The binder covered a surface made mostly of loops, with the edge of a helix and part of a strand, on a bacterial GIY-YIG domain-containing protein. It was a nanobody (VHH) of 118 residues, numbered here sequentially along the chain. All structures and outcomes were computed, and none was confirmed by experiment.

Target sequence: MEYYVYIIYNEVHDKYYIGQTYSLEKRITEHNLGLSKYTSKYIGGWKMIYSEKFQTREDAMKRERFLKKQKSKNFYRKLANQFMGN

Starting binder: QVQLVESGGGLVQPGGSLRLSCAASGFTFSEATMNWYRQVPGQGLEWVTSISDEGRTGYADSVKGRFTVSRDNPKSTVSLQMNSLKPEDTGVYYCMALQKGGGPKYHWGQGTQVTVSS

This is the structural model for those sequences.
């Protein structure tokens, strides 16, 4: 089973969220329909700006924790730009 | 009681334009984020665009550059200018208000039909 760590951005509210999923498409839809507890305060406008695939849940969890610890809009923006530019 | 009433839908040829309007009452409109969603035949509900109480806007990639959202707080209305319409834009368009407060409150309109066909 494949695991994804992702970053979504909401330009309407200028918010970032980091999460993990097995389906990027299903998860972004859930965020935009208010079906996720944390992001439901900012329903609508969530876009996937970064994703990274892992073969194990353990590696994905380590990466997710690392990204969450950065707590920096500049870090996430730069990472997303390199991701789209590469 | 909260009411959201959409209008302006109709039948239009590909490449045409429509302007949707949503009249709101029963809540503090100036403090709400206003949203447009659409239900496309054979697909689920999808987010189209939003405009925050401070005027920040966002658009789904499929409509960016063609659709423009705006709000008129004195009139408690939100509008959606839709240009360069495509058959894929066919659906029922819903206005939705996200109120600020303790927990999120979502208020939905009844929807207005937009049909893009030759």
């Amino acid at each position: 089973m494949e695991y994804y760590v992702y970053i979504i951005y909401n330009e309407v509210h200028d918010k970032y969220y980091i999460g993990q999923t097995y389906s990027l498409e299903k998860r972004i839809t859930e965020h935009n329909l208010g079906l996720s507890k944390y992001t439901s305060k900012y329903i609508g406008g969530w876009k996937m700006i970064y994703s990274e695939k892992f073969q194990t849940r353990e590696d994905a969890m380590k990466r997710e924790r690392f990204l969450k610890k950065q707590k920096s809009k500049n870090f996430y923006r730069k990472l997303a730009n390199q991701f789209m530019g590469n | 009681q909260v009411q959201l009433v959409e209008s302006g839908g109709g039948l239009v040829q590909p490449g045409g334009s429509l302007r949707l309007s949503c009249a709101a009452s029963g809540f503090t409109f100036s403090e709400a984020t206003m949203n447009w969603y659409r239900q496309v035949p054979g697909q689920g509900l999808e987010w189209v665009t939003s405009i925050s109480d401070e005027g920040r806007t966002g658009y789904a990639d499929s409509v960016k550059g063609r659709f423009t959202v705006s709000r008129d707080n004195p009139k408690s209305t939100v509008s959606l200018q839709m240009n360069s319409l495509k058959p894929e834009d066919t659906g029922v368009y819903y206005c939705m208000a996200l109120q600020k407060g303790g927990g999120p409150k979502y208020h939905w309109g009844q929807g207005t039909q937009v049909t893009v066909s030759s």

At the start, the binder's CDR1 and CDR2 met the target's loop at E11, V12 and H13, while CDR3 lay against target S40 and I43. The binder's framework reached target N32, L33, I43, G44, G45 and K47. Every substitution below was in the binder, and each variant was compared with the baseline, the best design up to that point.

## Variant 1: E31→S

E31, in CDR1, had no stable contact with the target. The E31→S variant, built from the starting design, was predicted to be neither a stronger nor a weaker binder. Serine made no stable contact either, and the baseline stayed.

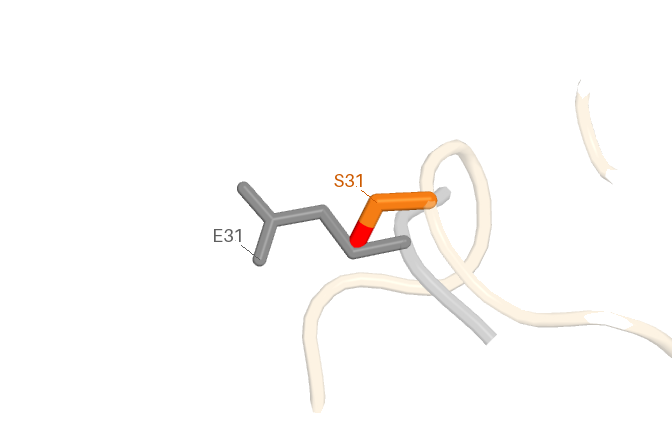
E31→S, with no target residue near enough to draw; close-ups show old side chains in gray, new ones in orange and target residues in blue. In every panel, a dashed line is a polar contact in that particular model; the description keeps to bonds found in a majority of the models.

## Variant 2: S52→T

S52, in CDR2, grazed target V12. With S52→T, the prediction was a worse binder. The complex could not be placed with confidence, so crowding by threonine's extra methyl group was only a possible explanation.

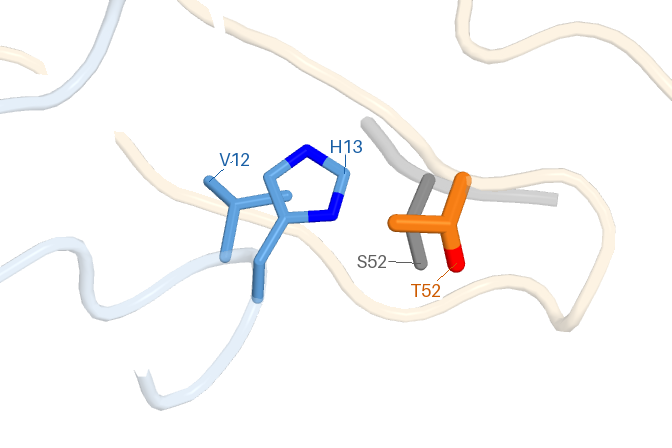
S52→T beside target V12 and H13.

## Variant 3: N35→L

N35, in CDR1, only brushed target I43. N35→L raised predicted affinity by a large margin and became the baseline. Leucine rested against I43, and binder P104 gained contact with target S40. Replacing a polar amide with a hydrocarbon of similar size probably gave the isoleucine a better nonpolar seat.

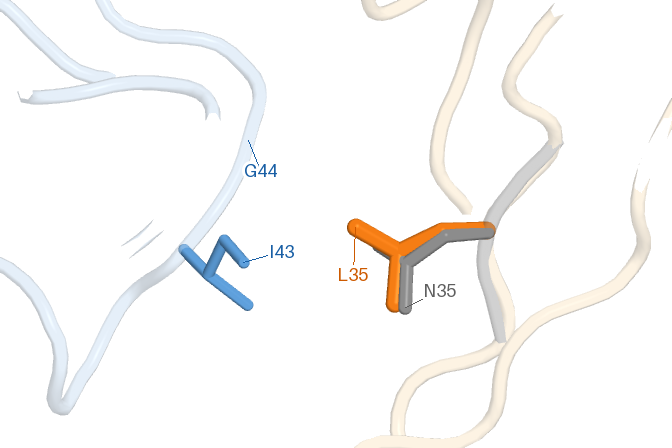
N35→L beside target I43 and G44.

## Variant 4: R56→E + Y59→W + L98→I

In CDR2, R56 lay against target V12 and hydrogen-bonded to its backbone, while Y59 made a backbone hydrogen bond to target K47. L98, in CDR3, contacted target I43. If tested, this variant was expected to come out far behind the baseline. No reliable arrangement emerged, and the loss could not be divided among the charge reversal, the larger ring and the shifted branch.

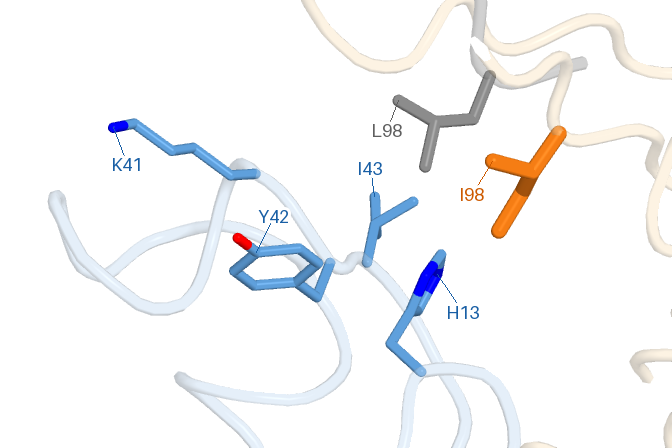
L98→I, one of this variant's substitutions, with target H13, K41, Y42 and I43.

## Variant 5: G58→R

G58, in CDR2, sat at the edge of contact with target E11 and V12. Introducing G58→R was predicted to lower binding sharply. The binder no longer settled into a dependable position. Glycine has no side chain, and there may have been no room for one against this loop.

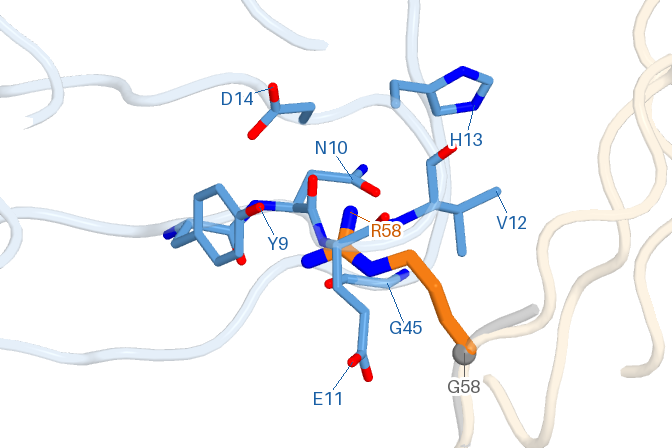
G58→R laid onto the earlier design's pose, with target Y9 through D14 and G45.

## Variant 6: M96→I

M96, in CDR3, leaned on target I43. The M96→I variant was modelled as a weaker binder than the baseline. Isoleucine made no stable target contact, and binder Y37 lost target L33 while gaining a hydrogen bond to the backbone of target G44. The shorter, branched side chain apparently lacked methionine's reach.

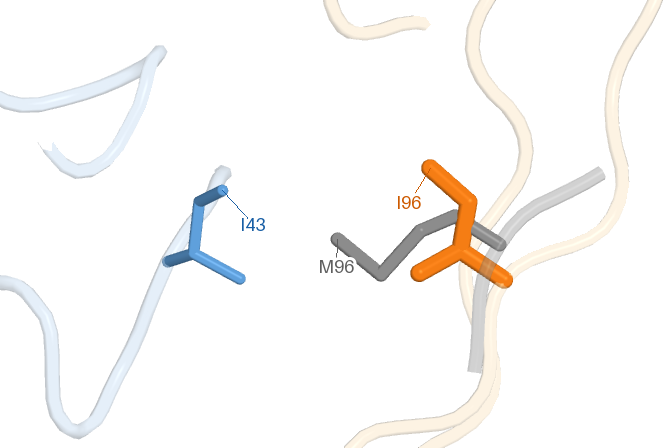
M96→I beside target I43.

## Variant 7: T33→Y

T33, in CDR1, rested against target H13. For T33→Y, the computed result was a much worse binder. Tyrosine kept that contact and added a hydrogen bond to H13, so the contacts did not explain the loss. The ring may have been too bulky for the site.

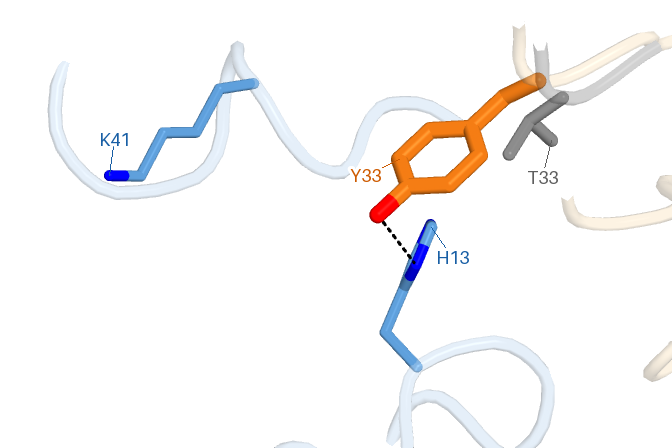
T33→Y beside target H13 and K41.

## Variant 8: Y106→T

Y106, in CDR3, lay against target I43 and hydrogen-bonded to the backbone of target S40. Y106→T greatly lowered predicted affinity. Threonine held neither contact, and binder L45 came away from target L33. Although it also has a hydroxyl, threonine was presumably too short to span the gap.

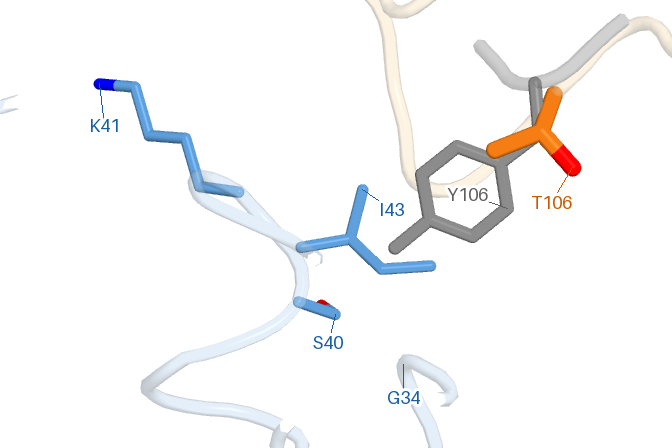
Y106→T with target G34, S40, K41 and I43.

## Variant 9: Y59→K

Y59 met target K47 through a backbone hydrogen bond. In a test, Y59→K was expected to finish behind the baseline. The bond survived, leaving the loss unexplained by contacts. An added positive charge near the target's lysine, or the loss of the ring's support for CDR2, could have been responsible.

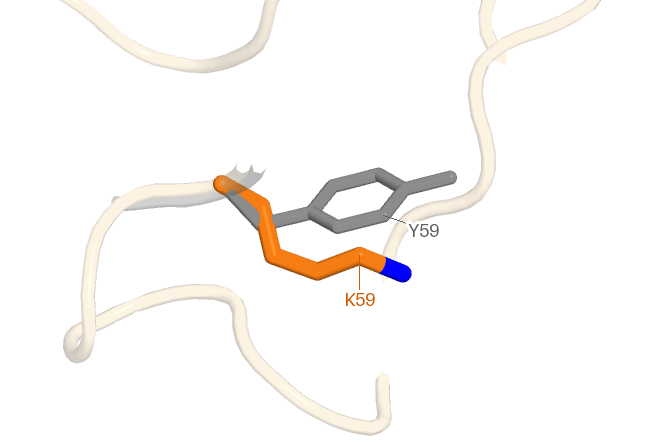
Y59→K, with no target residue near enough to draw.

## Variant 10: L98→Y

L98 was among the binder side chains surrounding target I43. Introducing L98→Y was predicted to weaken binding substantially. Tyrosine touched target K41 as well as I43, but binder Y37 lost I43 and binder P104 lost target S40. The large ring probably made room for itself at its neighbors' expense.

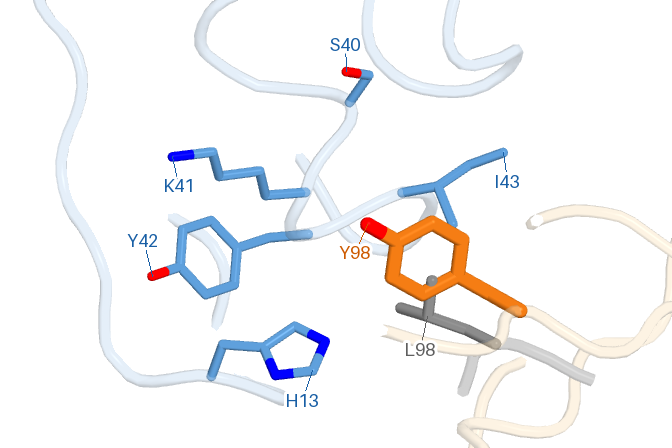
L98→Y with target H13, S40, K41, Y42 and I43.

## Variant 11: S50→L + T57→E + Y106→L

In CDR2, S50 contacted target V12, and T57 skimmed target E11 and V12. Y106 bridged target S40 and I43. Built from the baseline, this variant was predicted to be a far weaker binder. Its placement was uncertain. Added bulk near V12, an acid near E11 and the missing tyrosine were all plausible causes that this variant could not separate.

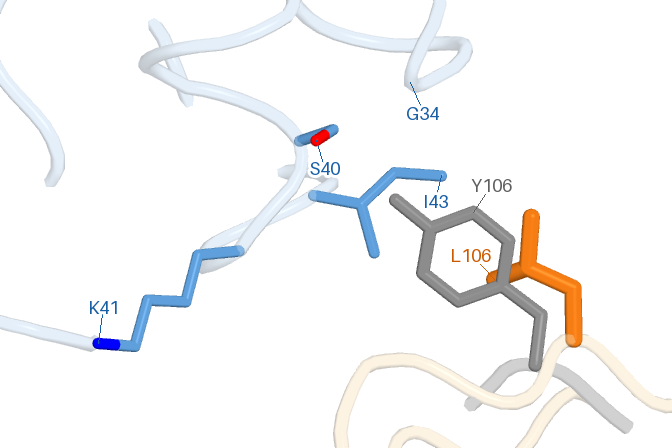
Y106→L, with the variant laid onto the earlier design's pose, beside target G34, S40, K41 and I43.

## Variant 12: G58→N

G58 lightly touched target E11 and V12. With G58→N, the modelled outcome was a far worse binder. As with arginine, no trustworthy complex formed. A modest neutral side chain had now fared as poorly as a long charged one, suggesting a need for glycine's small size or backbone freedom.

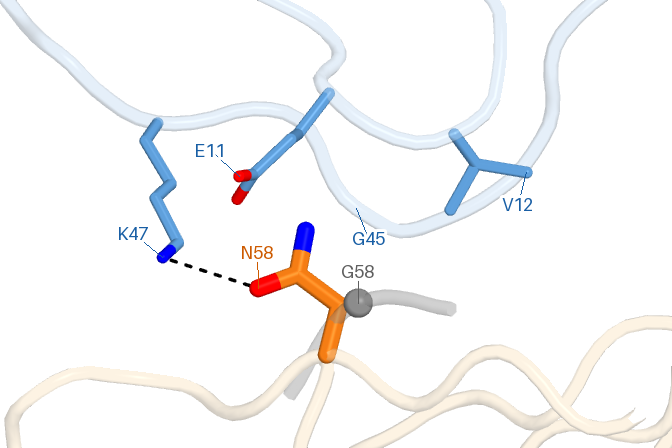
G58→N with target E11, V12, G45 and K47.

## Variant 13: R56→K

R56 contacted target V12 and hydrogen-bonded to its backbone. R56→K kept predicted affinity about the same, and the baseline was retained. Lysine only grazed target E11 and V12, so arginine's hydrogen bond seemed dispensable, at least with a long, positive side chain still in place.

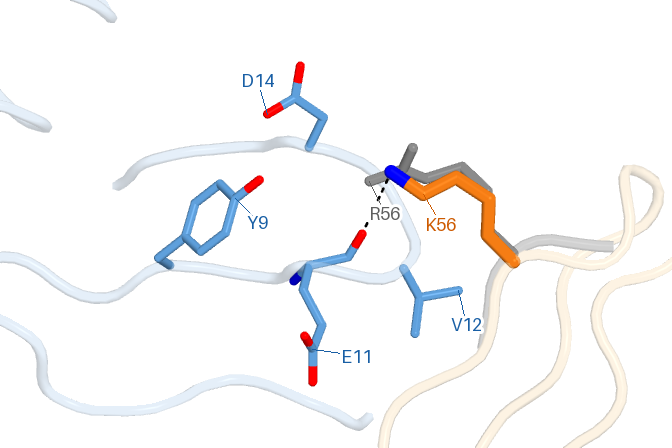
R56→K with target Y9, E11, V12 and D14.

## Variant 14: L35→N + K100→I + G102→P

L35 sat against target I43, while K100 and G102, in CDR3, had no stable target contacts. If tested, the combination was expected to fall well short of the baseline. Asparagine only brushed I43, binder Y37 lost I43, and binder P104 lost target S40. Binder I100 and L98 gained target Y42, binder W47 gained target N32 and K47, and the proline made no lasting contact. Undoing variant 3 probably contributed, though the CDR3 substitutions were not isolated.

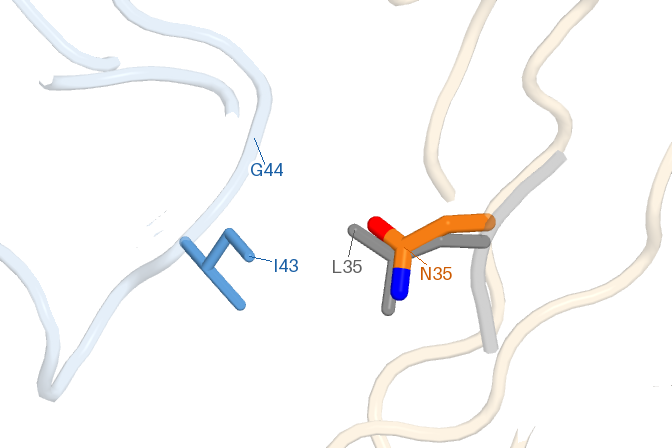
L35→N, one of this variant's substitutions, beside target I43 and G44.

## Variant 15: E31→S + L98→N + K100→R

L98 contacted target I43, whereas E31 and K100 had no stable hold on the target. Introducing these substitutions was predicted to raise binding, and all three entered the baseline. N98 kept the I43 contact and added a hydrogen bond to the backbone of target K41, while S31 and R100 made no stable contacts. A compact amide may have suited this spot better than tyrosine's ring. E31→S alone had been neutral, but neither CDR3 substitution was tried singly, so credit remained shared.

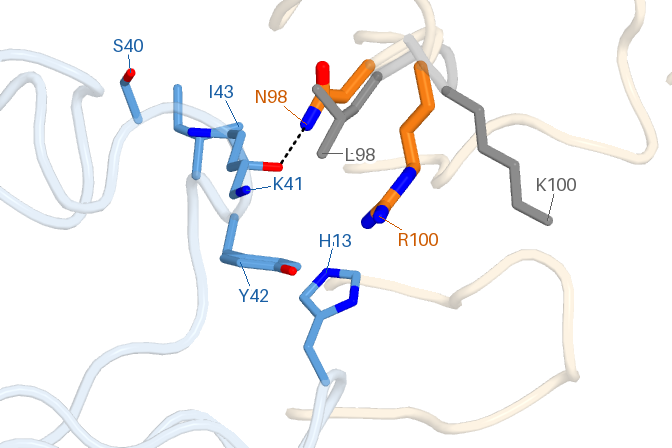
L98→N + K100→R with target H13, S40, K41, Y42 and I43.

## Variant 16: Y106→L

Y106 still contacted target I43 and bonded to the backbone of target S40. The Y106→L variant, built from the new baseline, was computed to be a much weaker binder. Leucine kept I43 but lost the hydrogen bond, and binder P104 left S40. Together with the threonine result, this suggested that the position needed both tyrosine's reach and its hydroxyl.

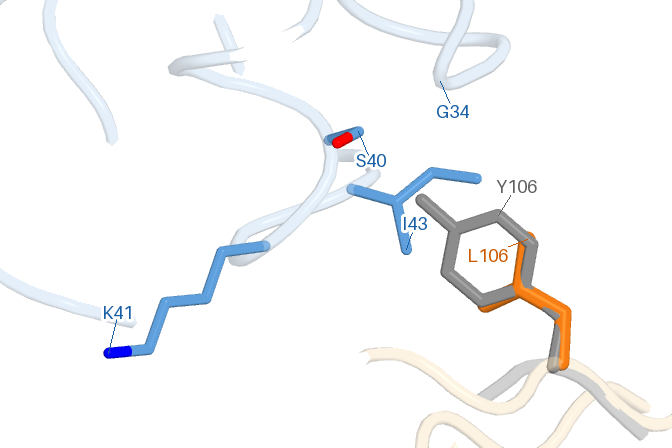
Y106→L with target G34, S40, K41 and I43.

## Variant 17: T33→D

T33 lay against target H13. For T33→D, the prediction was a better binder, and it became the baseline. Aspartate hydrogen-bonded to H13, and binder R100 now contacted target H13, K41 and Y42. Since tyrosine had also bonded to H13, the gain more likely came from aspartate's small size and negative charge, which may have helped R100 settle nearby.

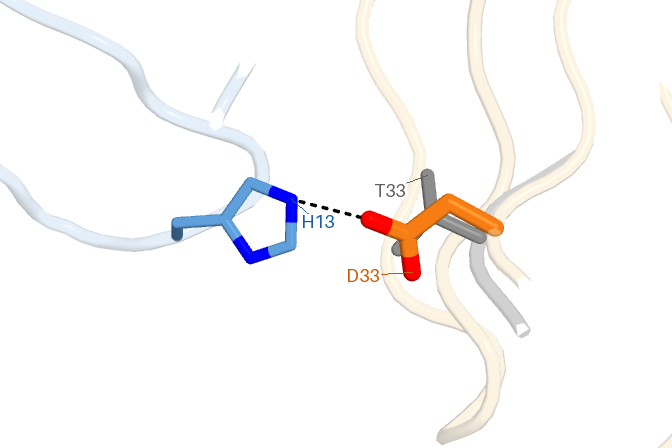
T33→D beside target H13.

## Variant 18: E54→T

E54, in CDR2, had no persistent target contact. E54→T left predicted affinity essentially unchanged and was not carried forward. Threonine also stayed clear of the target, consistent with a position outside the interface.

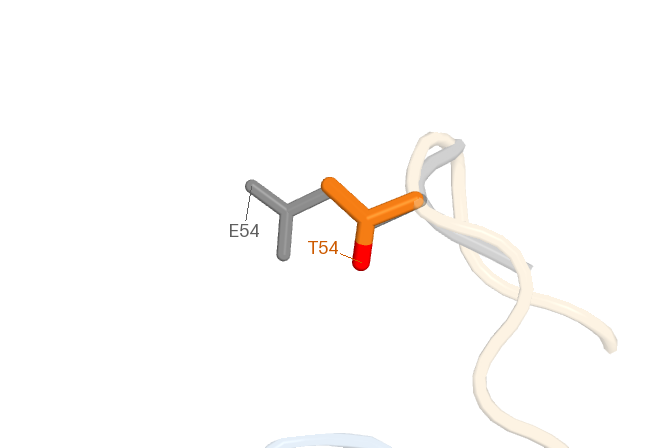
E54→T, with no target residue near enough to draw.

## The final design

The best design was variant 17, carrying E31→S + T33→D + N35→L + L98→N + K100→R. It was predicted to bind far better than the start, with a confidently modelled interface.

Final binder: QVQLVESGGGLVQPGGSLRLSCAASGFTFSSADMLWYRQVPGQGLEWVTSISDEGRTGYADSVKGRFTVSRDNPKSTVSLQMNSLKPEDTGVYYCMANQRGGGPKYHWGQGTQVTVSS

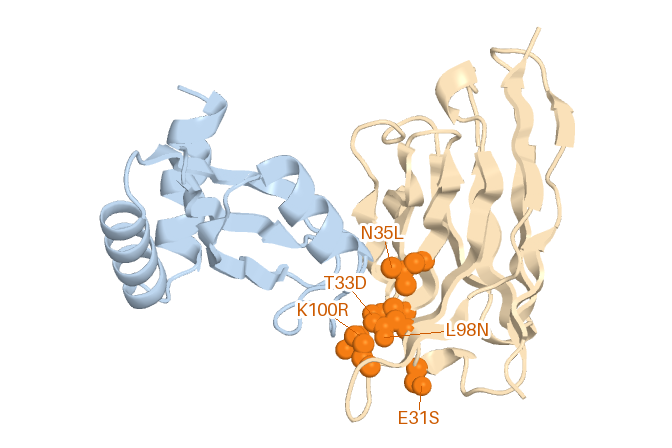
The final complex, with the target in pale blue, the binder in pale orange and side chains that differ from the start as orange spheres.

## What the predictions favored

Target I43 was the hub, surrounded by binder L35, Y37, M96, N98 and Y106. The predictions favored a nonpolar leucine at 35, methionine's reach at 96, and tyrosine at 106 to bond to the backbone of target S40. At target H13 they favored a small acid at binder position 33. Binder N98 and R100 served the target's K41 and Y42, with support only as part of a combination.

Against the target's E11 and V12, the predictions preferred serine at binder position 52 and glycine at 58, and accepted arginine or lysine at 56. Tyrosine was preferred to lysine at 59. Framework residues Y37, L45 and W47, and the salt bridge from binder D61 to target K47, were never varied, so their importance remained untested. Binder positions 31 and 54 tolerated the substitutions tried.

The predictions argued against bulky rings at 33 and 98, side chains at 58, and shorter replacements at 96 and 106. An added contact was not enough to improve predicted binding, particularly when neighboring residues lost theirs around target I43 and S40.